The target is a DUF7674 family protein from Chitinophaga, and the sequence used may be just one domain of it. Its binding site is mostly helical, with arginines and glutamines set among hydrophobic side chains and a few loop residues.

The target sequence is: MIPDERIPELIRQQLPAFTAACGHSVSKVIHAFMEYTSALVKKGQLQEAGRCFRVAGVLYRNGSGLLKNAIENVYIYGISPLVDTHKQSLQGLLPLPLQQVRIQYHQI

The starting binder is this nanobody: QVQLQESGGGLVQAGGSLRLSCAASGSIISEDEVTWYRQAPGKQREWVATMIRGGLYIYASSVEGRFTLSRDNAKNTVYLQMNSLKPEDTAVYYCNLLEGGGDYWGQGTQVTVSS

Predicted starting complex, target first:
């Protein structure tokens, strides 16, 4: 299980430009990560956005219950309007576990 | 049909080293996400390390600095080099392949670290 305190460090190892402050709650860190990902999409940097999705997938599969909830309710919730708007370019970049979260979320 | 075969497990003394292999058929391992998990008797399956597409590697804190992922694309194989082994590393190690259409598991390989 990924320790909650290591989440910002793990993201930065894969995405060095991510700058969320240490010491924030899991929800705040994941919100910052969602905004970072959204900015990449809006700039058309889809290779880096795809990397963000893969990191989010690892966090979701291997995180605490708190982290899993944050990925579902903050990250996926926040990026879904962009994925819906850019479906052809973005939907294939989501790892399977996160695609399944979107399917479940859309049906609620 | 994607199939995974783990190998390289065995008995080793504390402080020793082993290299686990995860060989894939039916898929190209370099374009997929490969994860090692381990499960000790009576415990839940624990994440160990993940190779993310694009050559990126993430490790659990309990193994970071001791375990190293690598791959050999010609053999379609991912390796887990395990150094400075401890008795708490004793487990069955499983390879997992996540590709666009599926989630695949090997049968596991036993690693036993004696004190």
């Amino acid at each position: 299980m990924i320790p909650d305190e290591r989440i910002p460090e793990l993201i930065r190892q894969q995405l060095p430009a991510f700058t969320a402050a240490c010491g924030h709650s899991v929800s705040k860190v994941i919100h910052a990560f969602m905004e970072y990902t959204s900015a990449l999409v809006k700039k058309g940097q889809l290779q880096e956005a795809g990397r963000c999705f893969r990191v989010a997938g690892v966090l979701y599969r291997n995180g605490s219950g708190l982290l899993k909830n944050a990925i579902e309710n903050v990250y996926i919730y926040g990026i879904s309007p962009l994925v819906d708007t850019h479906k052809q370019s973005l939907q294939g970049l989501l790892p399977l576990p996160l695609q399944q979260v979107r399917i479940q979320y859309h049906q609620i | 049909q994607v199939q995974l075969q783990e190998s390289g497990g065995g008995l080793v003394q504390a402080g020793g080293s082993l290299r686990l292999s995860c060989a894939a058929s039916g898929s190209i391992i370099s374009e997929d996400e490969v994860t090692w998990y381990r499960q000790a008797p009576g415990k839940q399956r624990e994440w160990v390390a993940t190779m993310i597409r694009g050559g990126l590697y993430i490790y659990a804190s309990s193994v970071e600095g001791r375990f190293t992922l690598s791959r050999d694309n010609a053999k379609n194989t991912v390796y887990l080099q395990m150094n400075s082994l401890k008795p708490e590393d004793t487990a069955v190690y499983y390879c997992n392949l996540l590709e666009g259409g599926g989630d695949y598991w090997g049968q596991g390989t036993q690693v036993t670290v004696s004190s």

All structures and binding effects here are computed, so experiments might show something different. Residues are numbered sequentially along each chain, without an antibody numbering scheme, and belong to the binder unless marked as the target's. Each design is built from and compared with the incumbent, the best design so far.

At the start, Glu33 in CDR1 and Asn96 and Leu98 in CDR3 gather around target Arg61. CDR2 lies against target Gln14, Arg51, Arg54 and Val58, while framework residues reach target Ile2, Arg6, Val58 and Asn62.

Are Thr35Phe, Asn96Asp and Leu98Thr together predicted to let the binder engage the target more strongly? No, less strongly. In the incumbent, Thr35 in CDR1 grazes target Arg61, Asn96 hydrogen-bonds to it, and Leu98 rests against target Arg61 and Pro97. The variant has no reliable pose, so its contacts are unknown. Three changes around one arginine may disturb the fit, but none can be singled out.

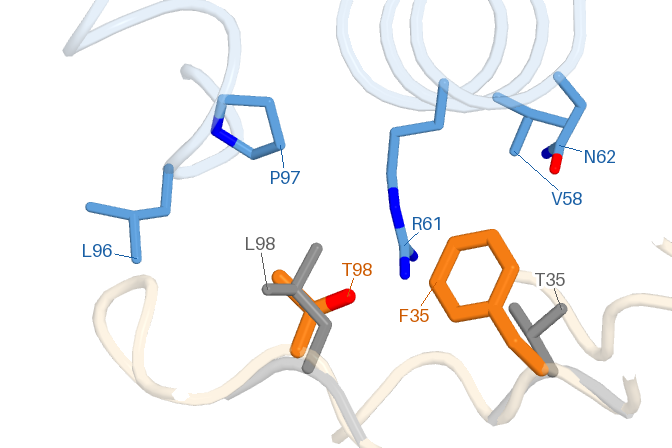
Leu98Thr and Thr35Phe are overlaid on the earlier design's pose near target Arg61, Asn62 and Pro97, with old side chains gray, new ones orange and target residues blue. Only one of the repeated predictions is pictured each time, with dashes for its possible hydrogen bonds; the text goes by what most predictions agree on, which may be fewer bonds.

Does Asn96Gln improve predicted binding to the target? No, it makes binding worse. Glutamine keeps the amide with which this CDR3 residue hydrogen-bonds to target Arg61, but carries it one carbon farther out, and no dependable pose emerges. The bond may need asparagine's shorter reach.

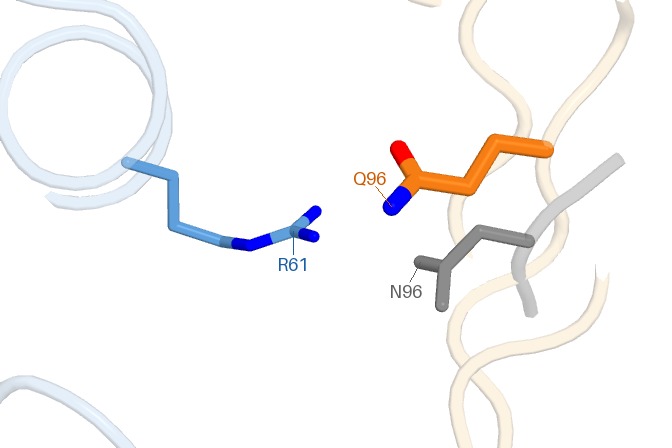
Asn96Gln is shown with target Arg61.

How does predicted affinity change with Leu98Phe? It rises sharply. Like leucine, phenylalanine at this CDR3 position lies against target Arg61 and Pro97. Elsewhere, Glu33 gains packing against target Arg61, and Ile58 against target Leu10. A flat aromatic ring can pair favorably with both arginine and proline, which plausibly explains the gain. This design becomes the incumbent.

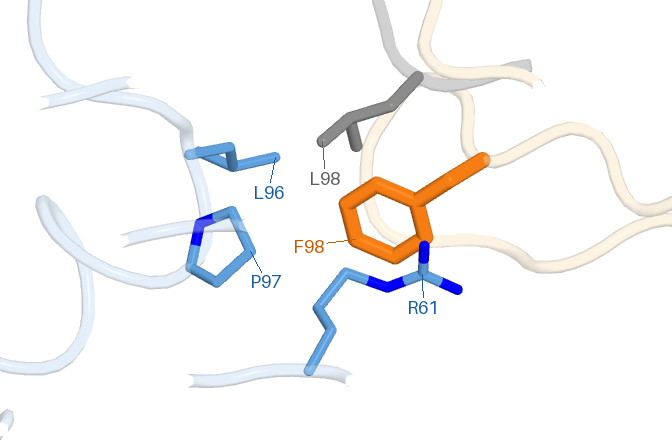
Leu98Phe is shown with target Arg61, Leu96 and Pro97.

Is predicted binding worse or better with Gly54Tyr? Worse. The CDR2 glycine has no consistent contact with the target, whereas tyrosine leans on target Arg54. That new contact does not explain the decline. Glycine permits backbone angles that other residues resist, so the loop's shape may suffer.

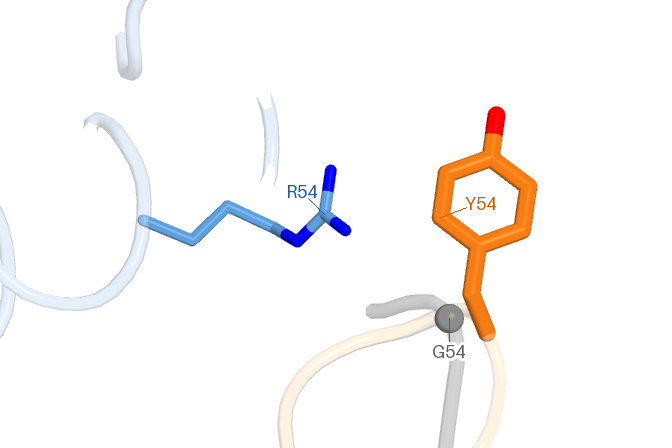
Gly54Tyr is shown with target Arg54.

Do Ile52Val, Leu56Trp and Gly100Ser together reduce the binder's predicted affinity? No, they leave it about as it is. In CDR2, the smaller Val52 keeps contact with target Arg54 but loses target Val58, and Trp56 covers target Gln14, Arg51 and Arg54 as leucine does. Position 100 in CDR3 only brushes target Leu96 either way. Trp47 gains contact with target Val58 and Phe98 with target Leu96, while Glu33 loses its packing on target Arg61. Gains and losses may cancel, and the incumbent stays.

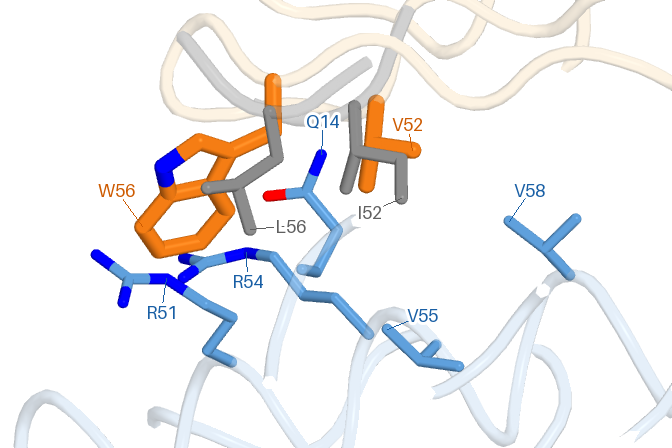
Leu56Trp and Ile52Val are shown with target Gln14, Arg51, Arg54, Val55 and Val58.

Should Tyr57Lys be avoided? Not necessarily; it is predicted to be neutral. This CDR2 residue hydrogen-bonds to target Gln14 through its backbone, which lysine does just as tyrosine does. That probably explains why such different side chains are interchangeable. The incumbent keeps its tyrosine.

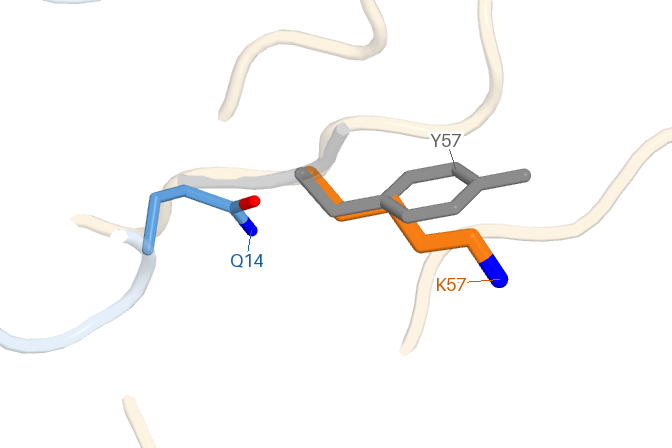
Tyr57Lys is shown with target Gln14.

Are Leu56Met, Tyr57Asn and Ile58Pro expected to let the binder engage the target more strongly? No, far less strongly, and the complex cannot be modelled with confidence. This stretch of CDR2 normally supplies Leu56's packing, the backbone bond to target Gln14, and Ile58's contacts with target Leu10, Gln14, Val55 and Val58. Proline restricts the backbone and lacks an amide hydrogen, making it a reasonable suspect, though its effect is not isolated.

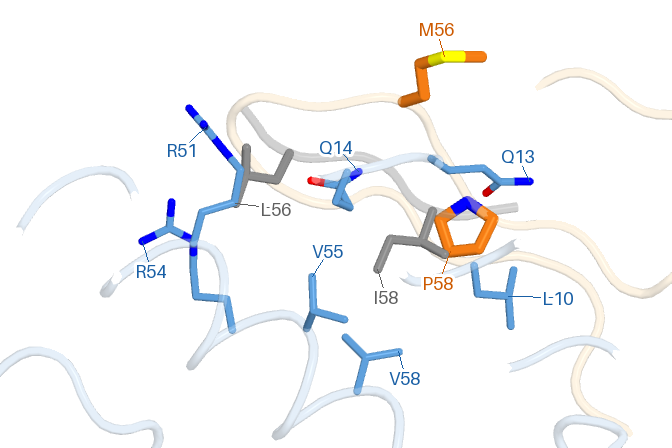
Ile58Pro and Leu56Met are shown with target residues including Leu10, Gln14, Arg54 and Val58.

Does combining Leu56Tyr, Tyr57Lys and Gly100Asn improve predicted binding? No, it makes binding much worse. Tyr56 keeps contact with target Gln14 and Arg51 and adds a hydrogen bond to the latter, but gives up target Arg54. Lys57 retains the backbone bond, and Asn100 hardly reaches target Leu96. Packing also disappears between Glu33 and target Arg61, and between Ile58 and target Val55. The new hydrogen bond apparently cannot make up for these losses.

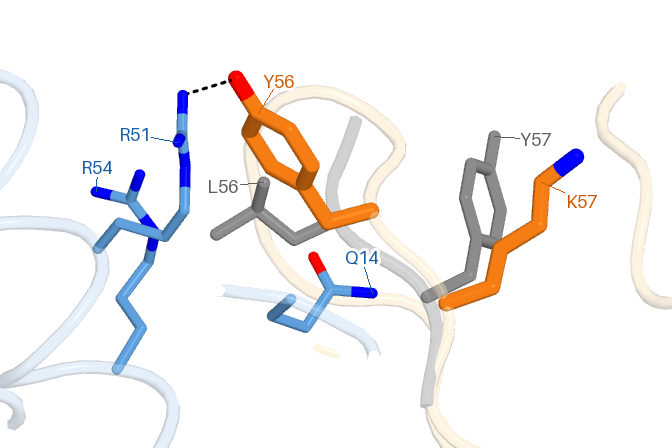
Leu56Tyr and Tyr57Lys are shown with target Gln14, Arg51 and Arg54.

What happens to predicted affinity with Glu33Gly, Ile58Asn and Phe98His? It falls steeply, and no trustworthy pose remains. Glycine removes the acid that forms a salt bridge with target Arg61. Asparagine puts a polar group where isoleucine meets target Leu10, Val55 and Val58, and histidine offers target Arg61 and Pro97 a smaller, more polar ring. Any or all of these could contribute.

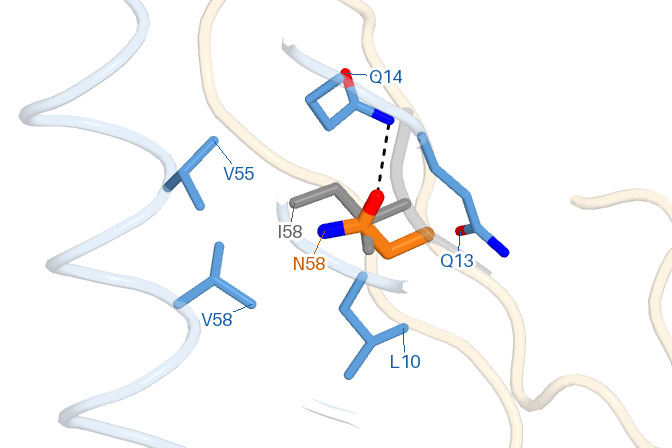
Ile58Asn is shown with target Leu10, Gln13, Gln14, Val55 and Val58.

Is predicted binding worse or better with Gly100Asn alone? Neither; it is essentially unchanged. Both residues only skim target Leu96, so the incumbent stays. Since Tyr57Lys is also neutral alone, Leu56Tyr becomes the likeliest cause of the drop when the three are combined. Bulk alone would not explain it, because a design carrying Trp56 holds level.

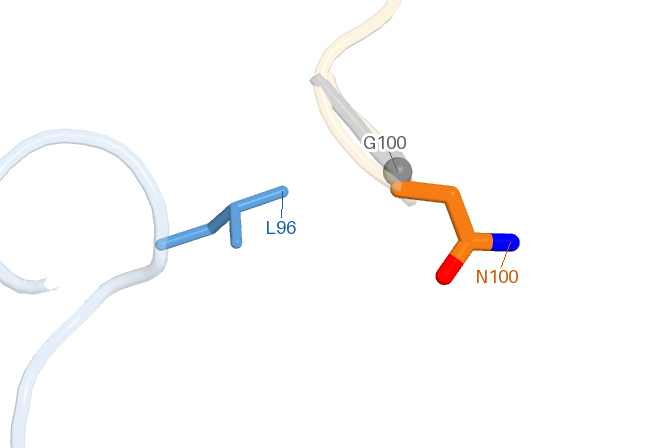
Gly100Asn is shown with target Leu96.

Does Ile52Trp reduce the binder's predicted affinity? Yes, it reduces it greatly. Isoleucine at this CDR2 position fits against target Arg54 and Val58, whereas tryptophan yields no credible pose. With valine tolerated in an earlier combination, the likely problem is too little room for a large double ring against the helix.

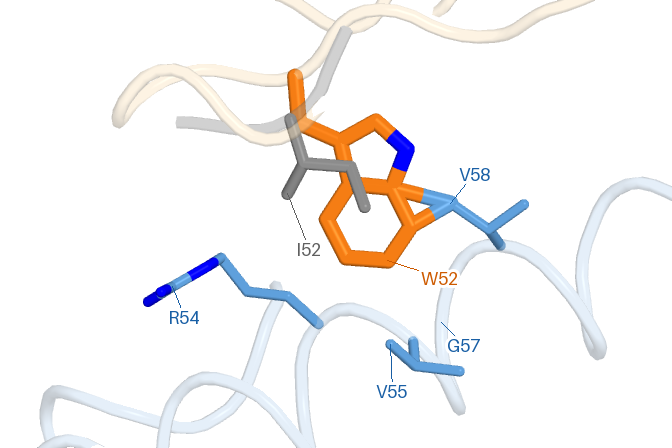
Ile52Trp is shown with target Arg54, Val55, Gly57 and Val58.

Should the combination of Arg53Glu, Tyr57Lys and Ile58Met be avoided? No, it boosts predicted binding. Arg53 makes a backbone hydrogen bond to target Arg54 but also holds a like charge close to it. Glu53 loses that bond and makes little contact there, yet removes the likely repulsion. Lys57 keeps its backbone bond, and the flexible Met58 covers target Leu10, Val55 and Val58 while releasing target Gln14. Trp47 gains target Met1, and Leu56 loses target Arg51. Charge relief is an appealing explanation, but cannot be separated from the methionine's effect. All three CDR2 mutations pass into the new incumbent.

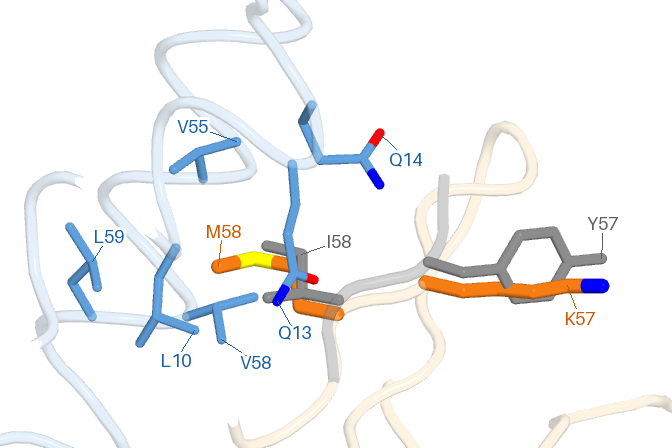
Ile58Met and Tyr57Lys are shown with target residues including Leu10, Gln14, Val55 and Val58.

Are Glu33Asp, Leu56Val and Asn96Ser predicted to let the binder engage the target more strongly? No, less strongly. Val56 still meets target Gln14 and Arg54, but Asp33 and Ser96 scarcely touch target Arg61, forfeiting a salt bridge and a hydrogen bond. Glu53 gains a backbone bond to target Arg54, while Glu64 loses contact with target Gln13. The shortened side chains at 33 and 96 probably fall short of the arginine, suggesting that length matters alongside charge and polarity.

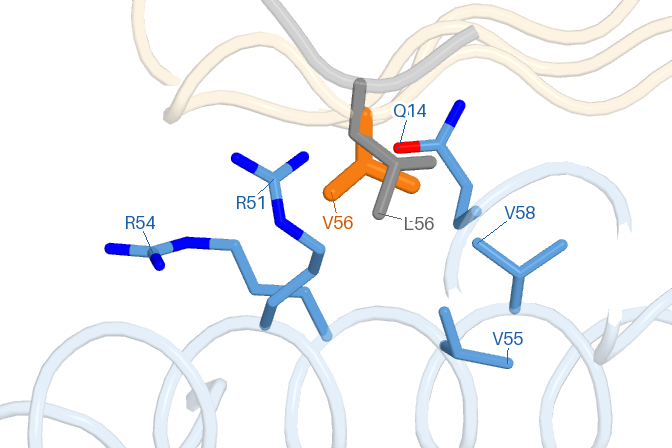
Leu56Val is shown with target Gln14, Arg51, Arg54, Val55 and Val58.

Does Asp103Phe improve predicted binding? No, it makes binding far worse. In the incumbent, this CDR3 aspartate forms another salt bridge with target Arg61. Phenylalanine can lie against the arginine but cannot balance its charge, and Trp47 also loses target Met1. The ring that suits position 98 seems a poor substitute for an acid here.

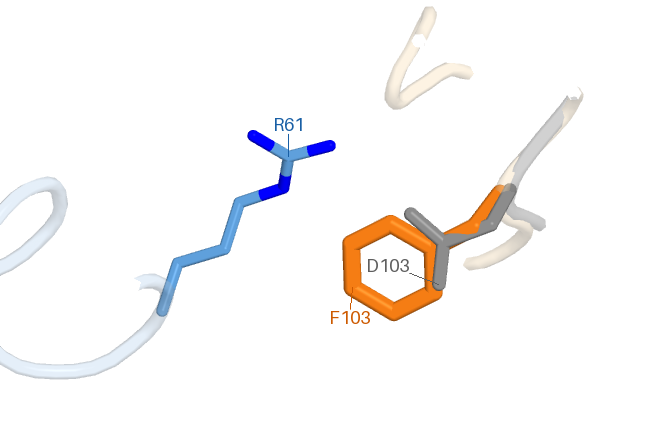
Asp103Phe is shown with target Arg61.

How does predicted affinity respond to Glu33Ser? It falls heavily, leaving no convincing pose. Glutamate both packs against target Arg61 and pairs with its charge, while serine is short and neutral. This single mutation supports the inference that the CDR1 salt bridge is an anchor, consistent with the poorer designs carrying glycine or aspartate here.

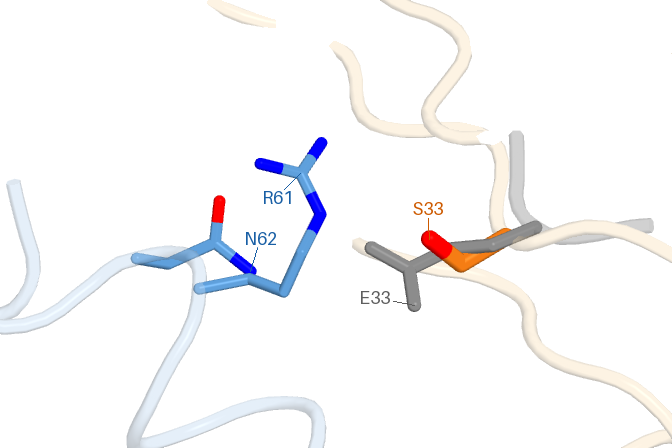
Glu33Ser is shown with target Arg61 and Asn62.

Is predicted binding worse or better with Ile52Ser? Better. Isoleucine presses against target Arg54, whereas serine only grazes target Arg54 and Val58. The neighboring Glu53 now packs against target Pro95 and hydrogen-bonds to the backbone of target Leu96. A small residue may let CDR2 settle toward that target loop, which fits tryptophan's poor showing and the tolerance of valine. This design becomes the incumbent.

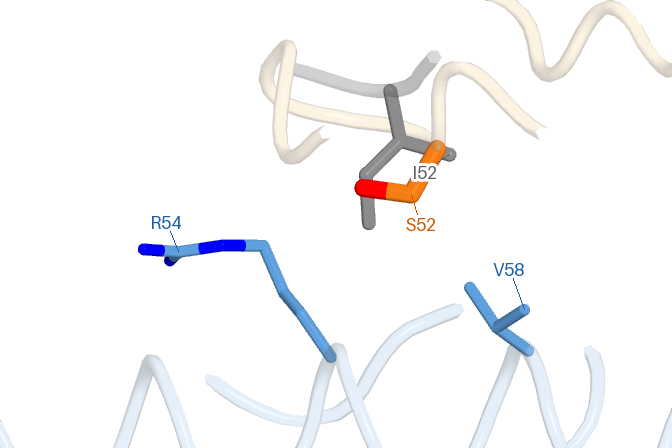
Ile52Ser is shown with target Arg54 and Val58.

Does Ile28Thr reduce the binder's predicted affinity? No, it leaves it about the same. Neither side chain at this CDR1 position has a lasting contact with the target, so the added polarity probably has little to act on. The incumbent keeps Ile28.

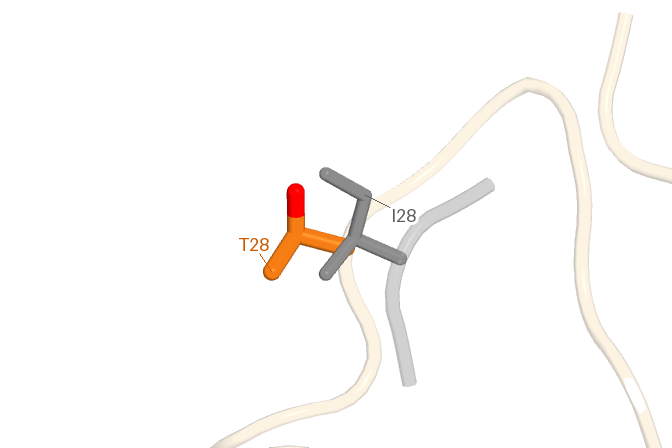
Ile28Thr is shown with no target residue close enough to draw.

The best design overall carries Ile52Ser, Arg53Glu, Tyr57Lys, Ile58Met and Leu98Phe. It is predicted to bind far better than the starting nanobody, and its interface is modelled with confidence.

Its sequence is: QVQLQESGGGLVQAGGSLRLSCAASGSIISEDEVTWYRQAPGKQREWVATMSEGGLKMYASSVEGRFTLSRDNAKNTVYLQMNSLKPEDTAVYYCNLFEGGGDYWGQGTQVTVSS

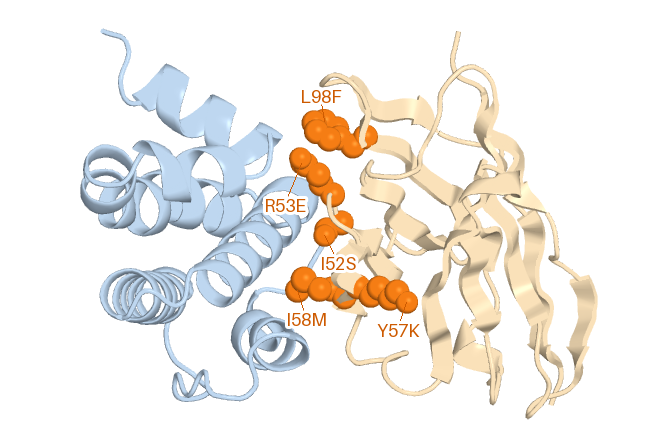
The whole final complex is shown with the target pale blue, the binder pale orange and side chains that differ from the start as orange spheres.

Above all, the predictions favor a binder that surrounds target Arg61. That means acids at Glu33 and Asp103, a short amide at Asn96, and an aromatic ring at Phe98 that also covers target Pro97.

In CDR2, they favor a small residue at 52, glycine at 54, and hydrophobic side chains at 56 and 58, with Met58 facing target Leu10, Val55 and Val58. Glu53 reaches the target loop at Pro95 and the backbone of target Leu96, though its benefit is never tested alone. Positions 57 and 59 bond through their backbones to target Gln14 and Gln13. The unmutated framework completes the interface, with Trp47 against target Met1, Ile2 and Leu10, Tyr37 and Thr50 bonding to target Asn62, and Ser61 to target Glu9. Positions 28, 57 and 100 tolerate the single mutations tried.

The predictions argue against removing either acid, changing the reach of positions 33 and 96, or adding bulk at 52 and 54. More tentatively, because the evidence comes from combinations, they disfavor tyrosine at 56, proline or asparagine at 58, and a positive charge at 53 beside target Arg54.